Engineer: The target is [Ribosomal protein bS18]-alanine N-acetyltransferase from Alphaproteobacteria.

Target sequence: MNQLLRPLARADATAAAALHAMCFPDPWSVKSFEETFEDEAVRAHGFWLGEQLVSFAMTKEVAGEADLLTIATDPARRLHGYAAQLIGALIVELEGAGITRMTLEVAEDNRAARQLYVRFGFTEDGRRRRYYEAGRDTPVDAVLMSRHLGV

Starting minibinder: SDLGRMSPEQEAQLAEVLEQARRNGASPRSLAAMERFARTQFARIRRLQPGLSEEEAFAEARRQLLDVQRYFFILRSYRQ

Predicted structure:
């Protein structure tokens, strides 16, 4: 019952990759997570129940803006608000650090994630046509979304 | 917009949460971010969940702010 939010590091890459694979048809490799967690421009935070990683998000900061690289929640623990809490925490943390804009890309058929982002102030800026192919009969667009932080 | 307008009682409750964050060492920029988060979430909840009363929407926005505030300080403790 004792959930813990903490930063993720290289040592957490195997857990992150495992959770990501449960959530996405084109999961990142362990090596990709290892490299990303070592990147000083990346912030990664995860919720743990005991030794089990149940949700995480990560952003990469470039030129005063932050891209949400991924956010994943254990399918068995959806509806507990983990993703919403991570997004809210990132918004405040990044704005407090002087970041002025958050961006993300989301598969057009990921309706739950798109609705979550709208609830936290993201709006659609454009699309990359037929960007996501894995696990699908027909490729779907990436929906590009963004949100201003601050004024 | 008018959907984000808070009552004097709601303003006082928000101020109390922000004062606690200030006492715990949140910077002026972080306090502004927390305040803006709460105000925008209140307005969004009212717009997107019209079945909630104004008081229910405020309570939900406040709950979200308290979660964010707690996590803000947890995450900061790891940065030295």
């Amino acid at each position: 019952m004792n959930q813990l939010l903490r930063p993720l590091a290289r040592a957490d890459a195997t857990a992150a990759a495992a959770l990501h694979a449960m959530c996405f048809p084109d999961p990142w490799s362990v090596k990709s997570f290892e490299e990303t967690f070592e990147d000083e421009a990346v912030r990664a935070h995860g919720f743990w129940l005991g030794e089990q990683l149940v949700s995480f998000a990560m952003t990469k900061e470039v030129a005063g803006e932050a891209d949400l690289l991924t956010i994943a929640t254990d399918p068995a623990r959806r509806l507990h608000g983990y993703a919403a809490q991570l997004i809210g925490a990132l918004i405040v943390e990044l704005e407090g650090a002087g970041i002025t804009r958050m961006t993300l890309e989301v598969a057009e058929d990921n309706r739950a994630a798109r609705q979550l982002y709208v609830r936290f102030g993201f709006t659609e800026d454009g699309r990359r046509r037929r960007y996501y192919e894995a696990g699908r009969d027909t490729p779907v667009d990436a929906v590009l979304m963004s949100r201003h932080l601050g004024v | 917009s008018d959907l984000g307008r808070m009552s004097p009682e709601q303003e006082a409750q928000l101020a109390e949460v922000l004062e606690q964050a200030r006492r715990n060492g949140a910077s002026p920029r972080s306090l502004a971010a927390m305040e803006r988060f709460a105000r925008t979430q209140f307005a969004r909840i009212r717009r997107l969940q019209p079945g909630l009363s104004e008081e229910e929407a405020f309570a939900e926005a406040r709950r979200q702010l308290l979660d964010v505030q707690r996590y803000f300080f947890i995450l900061r403790s790891y940065r030295q």

Analyst: Every structure and outcome here is a computed prediction, untested by experiment.

Engineer: What does S30L do to the binder?

Analyst: Ser30, in helix 2, only grazes target Gly96. The mutant ranks about level with the start, which remains the incumbent. Leucine brushes target Val92, probably too lightly to matter, while binder Tyr71 shifts from target Phe47 and Gln85 to His45.

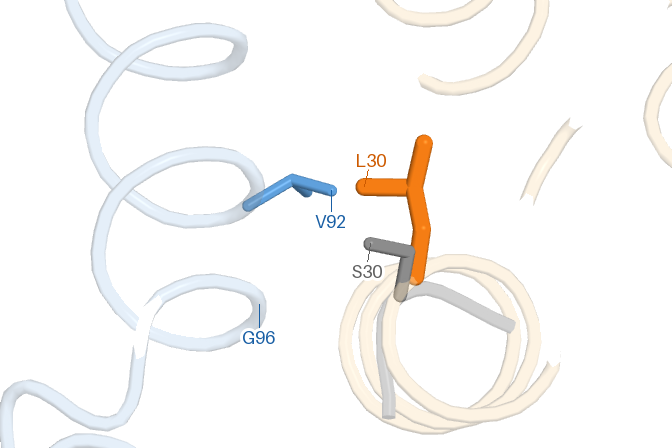
S30L is shown near target Val92 and Gly96, with the old side chain gray, the new orange and target residues blue. These views use one predicted model apiece and draw its polar contacts as dashes; the description keeps to bonds found in a majority of the models.

Engineer: And I74M, in helix 3?

Analyst: Ile74 makes marginal contact with target Leu5. Methionine comes out far behind in the prediction, with no reliable placement on the target. So faint a contact doesn't explain the drop.

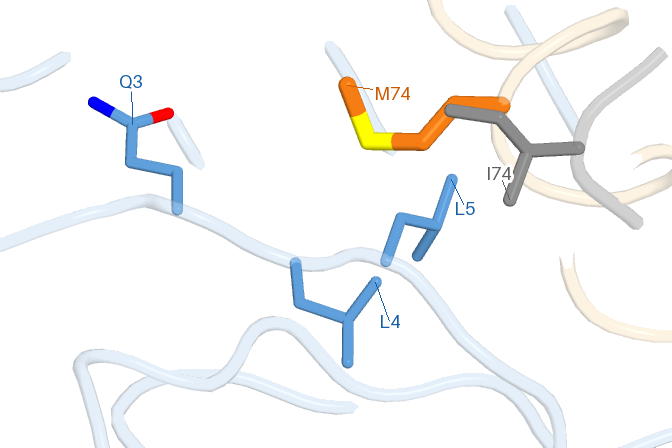
I74M appears beside target Gln3, Leu4 and Leu5.

Engineer: How about R36S?

Analyst: Arg36, in helix 2, forms a salt bridge with target Glu95 and hydrogen-bonds to the backbone of target Gly150, packing against both. Serine ranks far lower. The docking becomes uncertain, plausibly because serine has neither arginine's reach nor its charge.

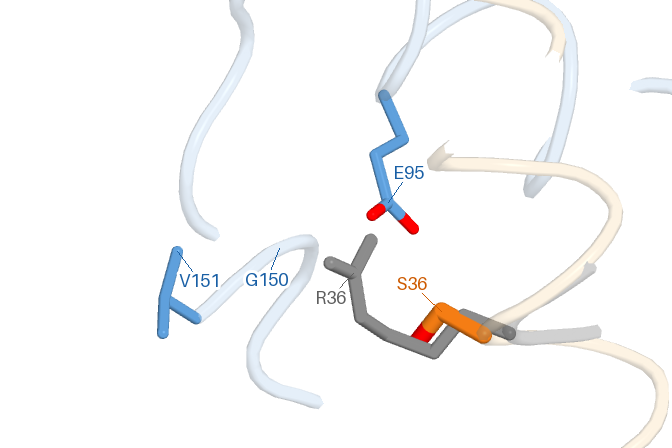
R36S is drawn with target Glu95, Gly150 and Val151.

Engineer: What happens with R44I?

Analyst: Further along helix 2, Arg44 lies against target Phe120 and Gly121, close to the target's positive Arg147. This mutant comes out far ahead and becomes the incumbent. Ile44 rests against target Arg119, binder Phe37 picks up target Ile91, and binder Arg29 loses target Gly98. The gain likely reflects relief of charge repulsion, better nonpolar packing, or both.

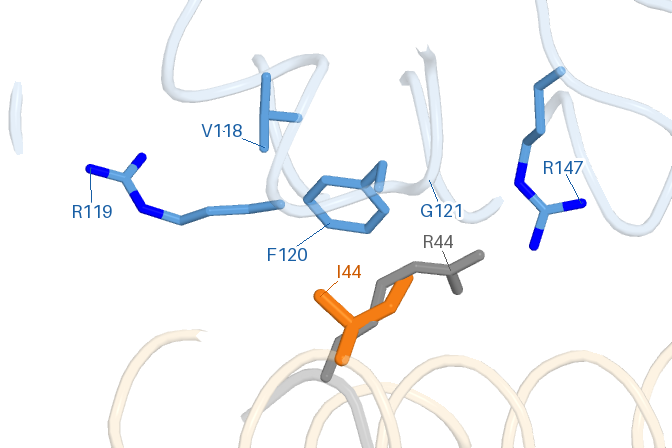
R44I is shown among target Arg119, Phe120, Gly121 and Arg147.

Engineer: With Ile44 carried forward, what does L75K do?

Analyst: Leu75, in helix 3, nestles among Leu5, Arg6, Pro7 and His45 on the target's strands. Lysine ranks far lower and leaves the complex poorly defined. Partly burying a positive charge near target Arg6 is probably costly.

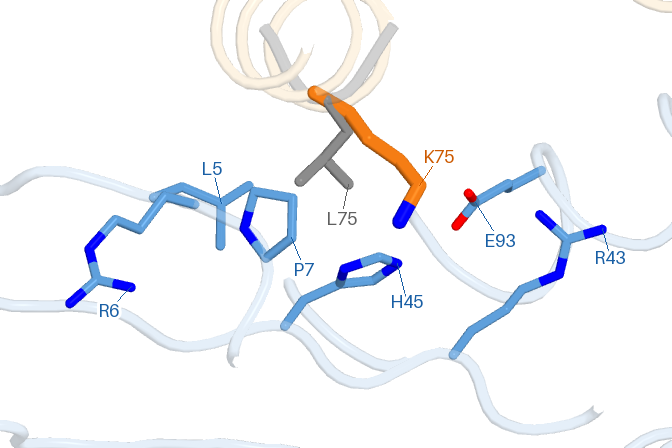
L75K is overlaid on the incumbent's pose by target Leu5, Arg6, Pro7 and His45.

Engineer: Back in helix 2, what about A32L?

Analyst: Ala32 just reaches target Glu95. The ranking is essentially unchanged, so alanine stays. Leucine makes the same glancing contact, suggesting that its extra bulk lies outside the interface.

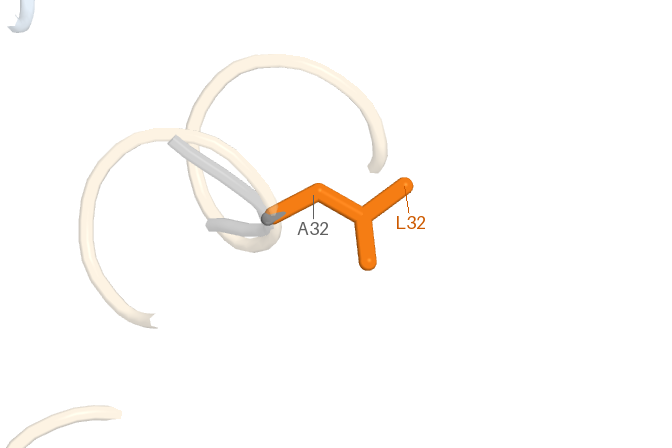
A32L is shown with no target residue near enough to draw.

Engineer: How does R79Q fare?

Analyst: Arg79, in the loop after helix 3, forms a salt bridge with target Glu93 but also sits near target Arg43. The mutant comes out about even and isn't kept. Glutamine only skims Glu93, so losing an attraction may offset losing a repulsion.

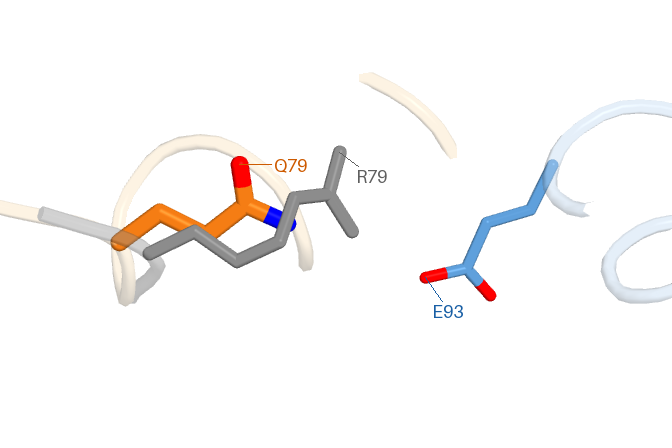
R79Q appears next to target Glu93.

Engineer: And Q41F?

Analyst: Gln41, in helix 2, hydrogen-bonds to the backbone of target Arg119 and leans on target Phe120. Phenylalanine falls far behind the incumbent, and no dependable arrangement emerges. The ring cannot supply that hydrogen bond, which may be the cause, though its bulk could also contribute.

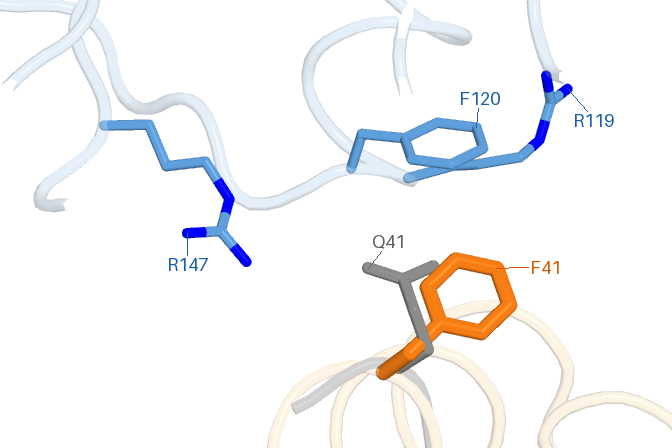
Q41F is overlaid on the incumbent's pose near target Arg119, Phe120 and Arg147.

Engineer: What does A33Y do?

Analyst: Ala33, also in helix 2, sits against Val92 and Glu95 on a target helix. With tyrosine the design ranks far lower. Its position on the target becomes unclear, presumably because the helices approach too closely to admit a ring.

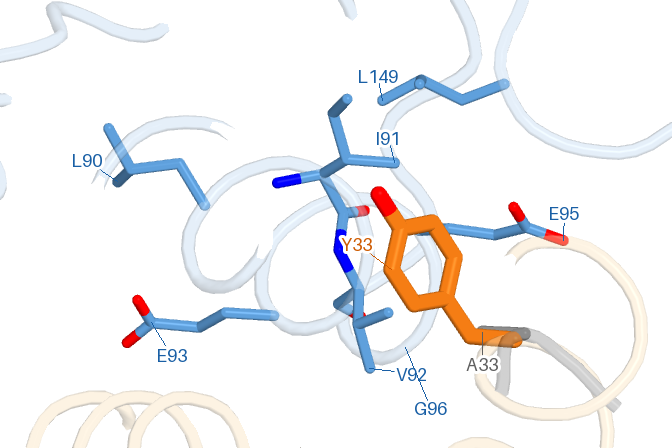
A33Y is laid onto the incumbent's pose beside target Val92, Glu95 and Gly96.

Engineer: One turn earlier, how about R29N?

Analyst: Arg29 rests on target Gly96. Asparagine ranks about the same, and the incumbent stands. The contact survives, so it apparently needs neither a long side chain nor a positive charge.

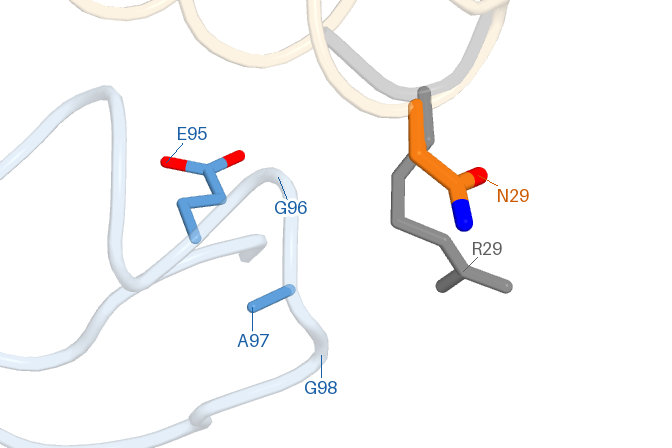
R29N is drawn with target Glu95, Gly96, Ala97 and Gly98.

Engineer: What is predicted for Q41M?

Analyst: This again replaces the glutamine that bonds to target Arg119's backbone and touches target Phe120. Methionine comes out far behind, without a trustworthy docking. Since it is flexible and close to glutamine in size, the missing hydrogen bond accounts for both substitutions here more plausibly than bulk does.

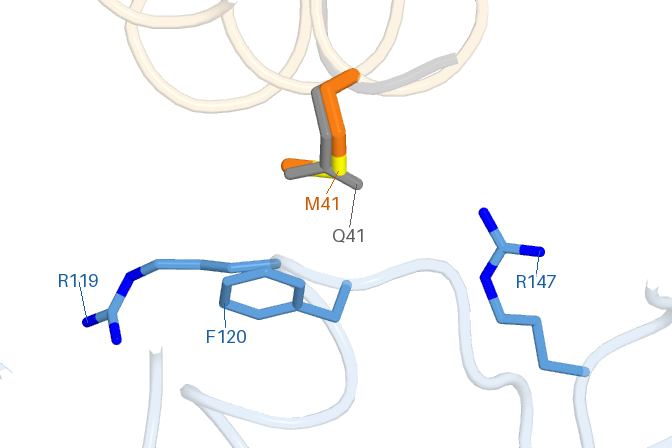
Q41M is laid onto the incumbent's pose by target Arg119, Phe120 and Arg147.

Engineer: And the charge reversal R79E?

Analyst: Arg79 has the target's negative Glu93 and positive Arg43 as neighbors. The ranking hardly moves, so arginine is retained. Glutamate now sits near the like charge of Glu93, trading one repulsion for another. With positive, neutral and negative residues all comparable, this position seems to contribute little overall.

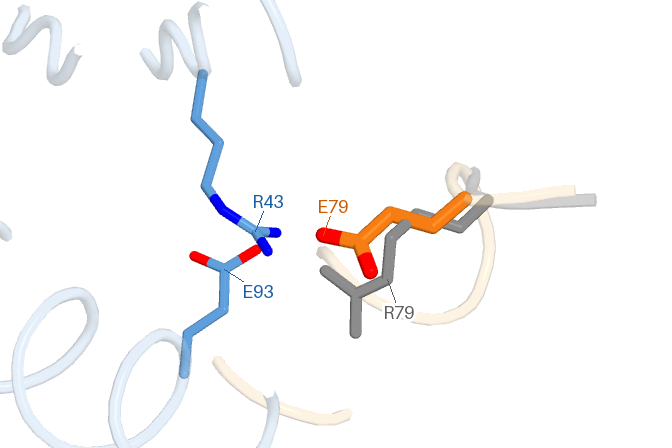
R79E is shown with target Arg43 and Glu93.

Engineer: What about Q64M?

Analyst: Gln64, in helix 3, lightly brushes target Phe120. Mutant and incumbent come out roughly level, and glutamine stays. Methionine does settle against Phe120, but an added contact evidently need not improve the prediction.

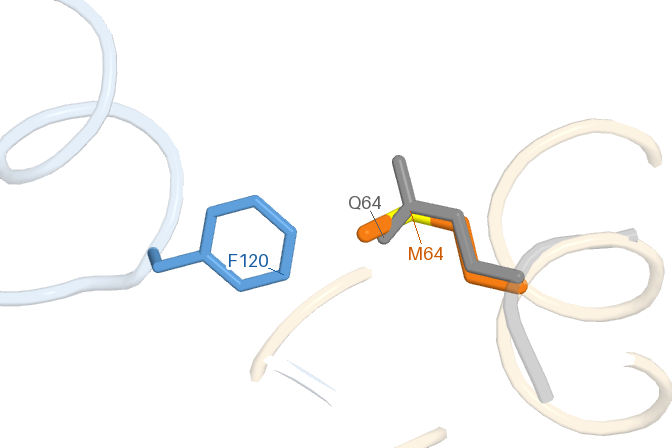
Q64M appears beside target Phe120.

Engineer: How does L75H compare?

Analyst: Leu75 covers the target patch of Leu5, Arg6, Pro7 and His45. Histidine ranks far lower. It keeps only Pro7, while binder Tyr71 leaves target Phe47 and Gln85 for His45. That shift also accompanies S30L at no clear cost, so lost packing at position 75 is the likelier cause. Like lysine, histidine seems too polar, or poorly shaped, to stand in for leucine.

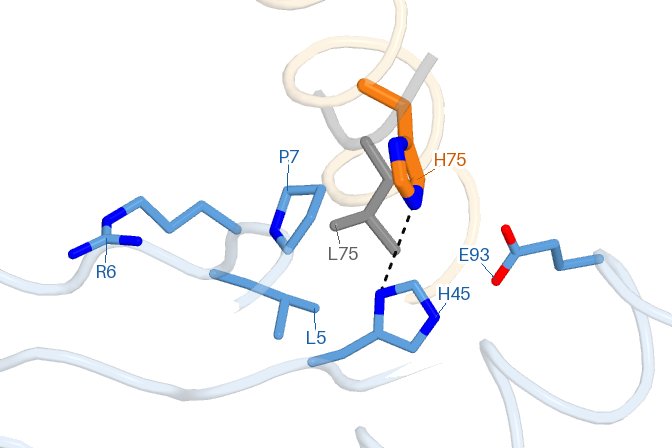
L75H is drawn among target Leu5, Arg6, Pro7, His45 and Glu93.

Engineer: What happens with R36E?

Analyst: In the incumbent, Arg36 pairs with the charge of target Glu95 and lies against target Gly150. Glutamate comes out behind in the prediction. The salt bridge and the Gly150 contact disappear, leaving a faint touch on Glu95. The drop is milder than serine's, so charge may not be the whole story, although serine was judged before Ile44 was present.

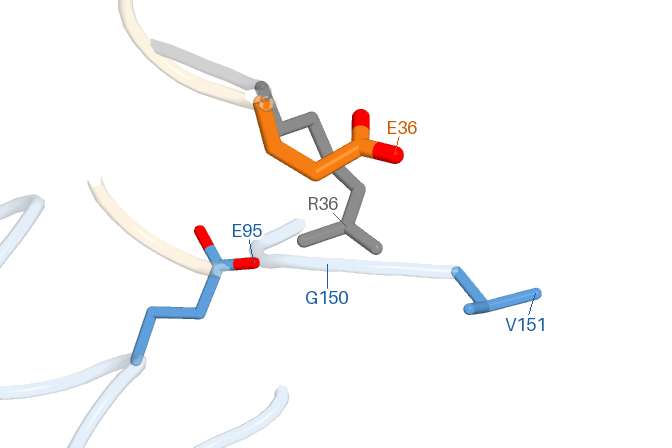
R36E is shown near target Glu95, Gly150 and Val151.

Engineer: And F72H?

Analyst: Phe72, in helix 3, has no consistent contact with the target. Histidine ranks higher, making this the incumbent. His72 hydrogen-bonds to target Glu93 and presses against it, and binder Leu75 now reaches that glutamate too. The benefit probably comes from a ring that can donate a hydrogen bond to a carboxylate, which phenylalanine's cannot.

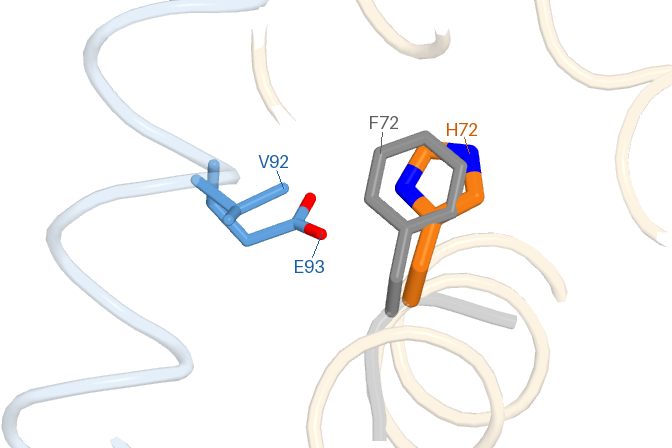
F72H appears with target Val92 and Glu93.

Engineer: With Ile44 and His72 in place, what does A33Q do?

Analyst: Ala33 is still tucked against target Val92 and Glu95. The mutant comes out far behind, and where it would sit is uncertain. Flexible glutamine fares as poorly as aromatic tyrosine, which points to a lack of room.

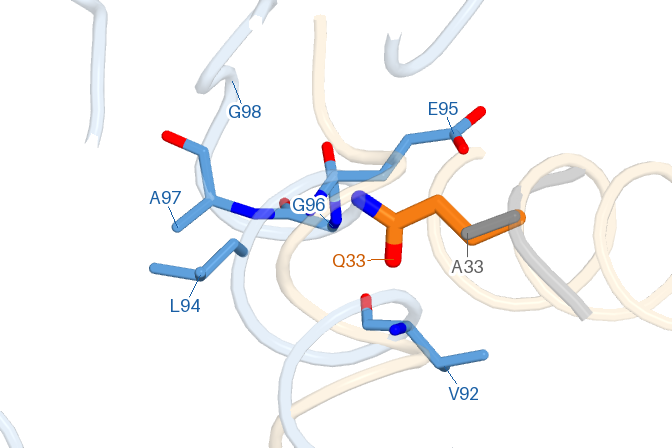
A33Q is drawn beside target Val92, Glu95 and Gly96.

Engineer: Which design ranks highest overall?

Analyst: The one carrying R44I+F72H. It comes out far ahead of the start, with a confidently predicted interface.

Final sequence: SDLGRMSPEQEAQLAEVLEQARRNGASPRSLAAMERFARTQFAIIRRLQPGLSEEEAFAEARRQLLDVQRYHFILRSYRQ

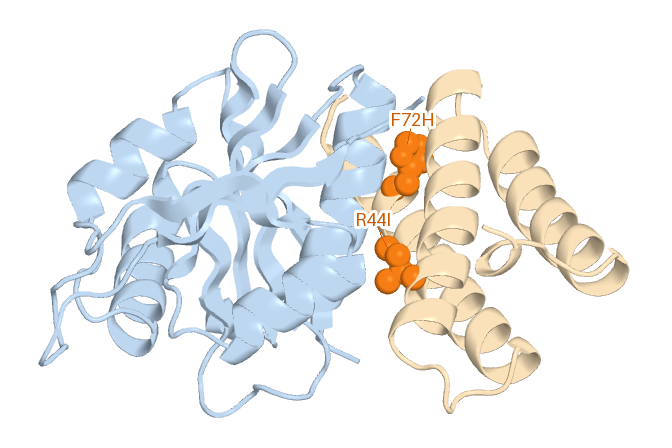
The final complex shows the target in pale blue and the binder in pale orange, with the R44I+F72H side chains as orange spheres.

Engineer: So what does this target want from a binder?

Analyst: The predictions favor two helices that combine nonpolar packing with a few well-placed polar groups. On binder helix 2, that means a small residue like Ala33 against target Val92, a long positive Arg36 for target Glu95, Gln41 to bond with target Arg119's backbone, and nonpolar Ile44 beside that same arginine. On helix 3, they favor aliphatic Leu75 on the target's strands and a hydrogen-bond donor like His72 facing target Glu93. Binder Ile74 is preferred to methionine for unclear reasons.

Binder Phe37, Leu48, Val68, Tyr71 and Tyr78 also line the modelled interface, though no substitution tests them. Binder positions 29, 30, 32, 64 and 79 tolerate the changes tried without gaining from them. What the predictions disfavor in the binder is bulk at 33, a short or acidic residue at 36, a nonpolar one at 41, arginine at 44 near target Arg147, and a polar or charged replacement for Leu75.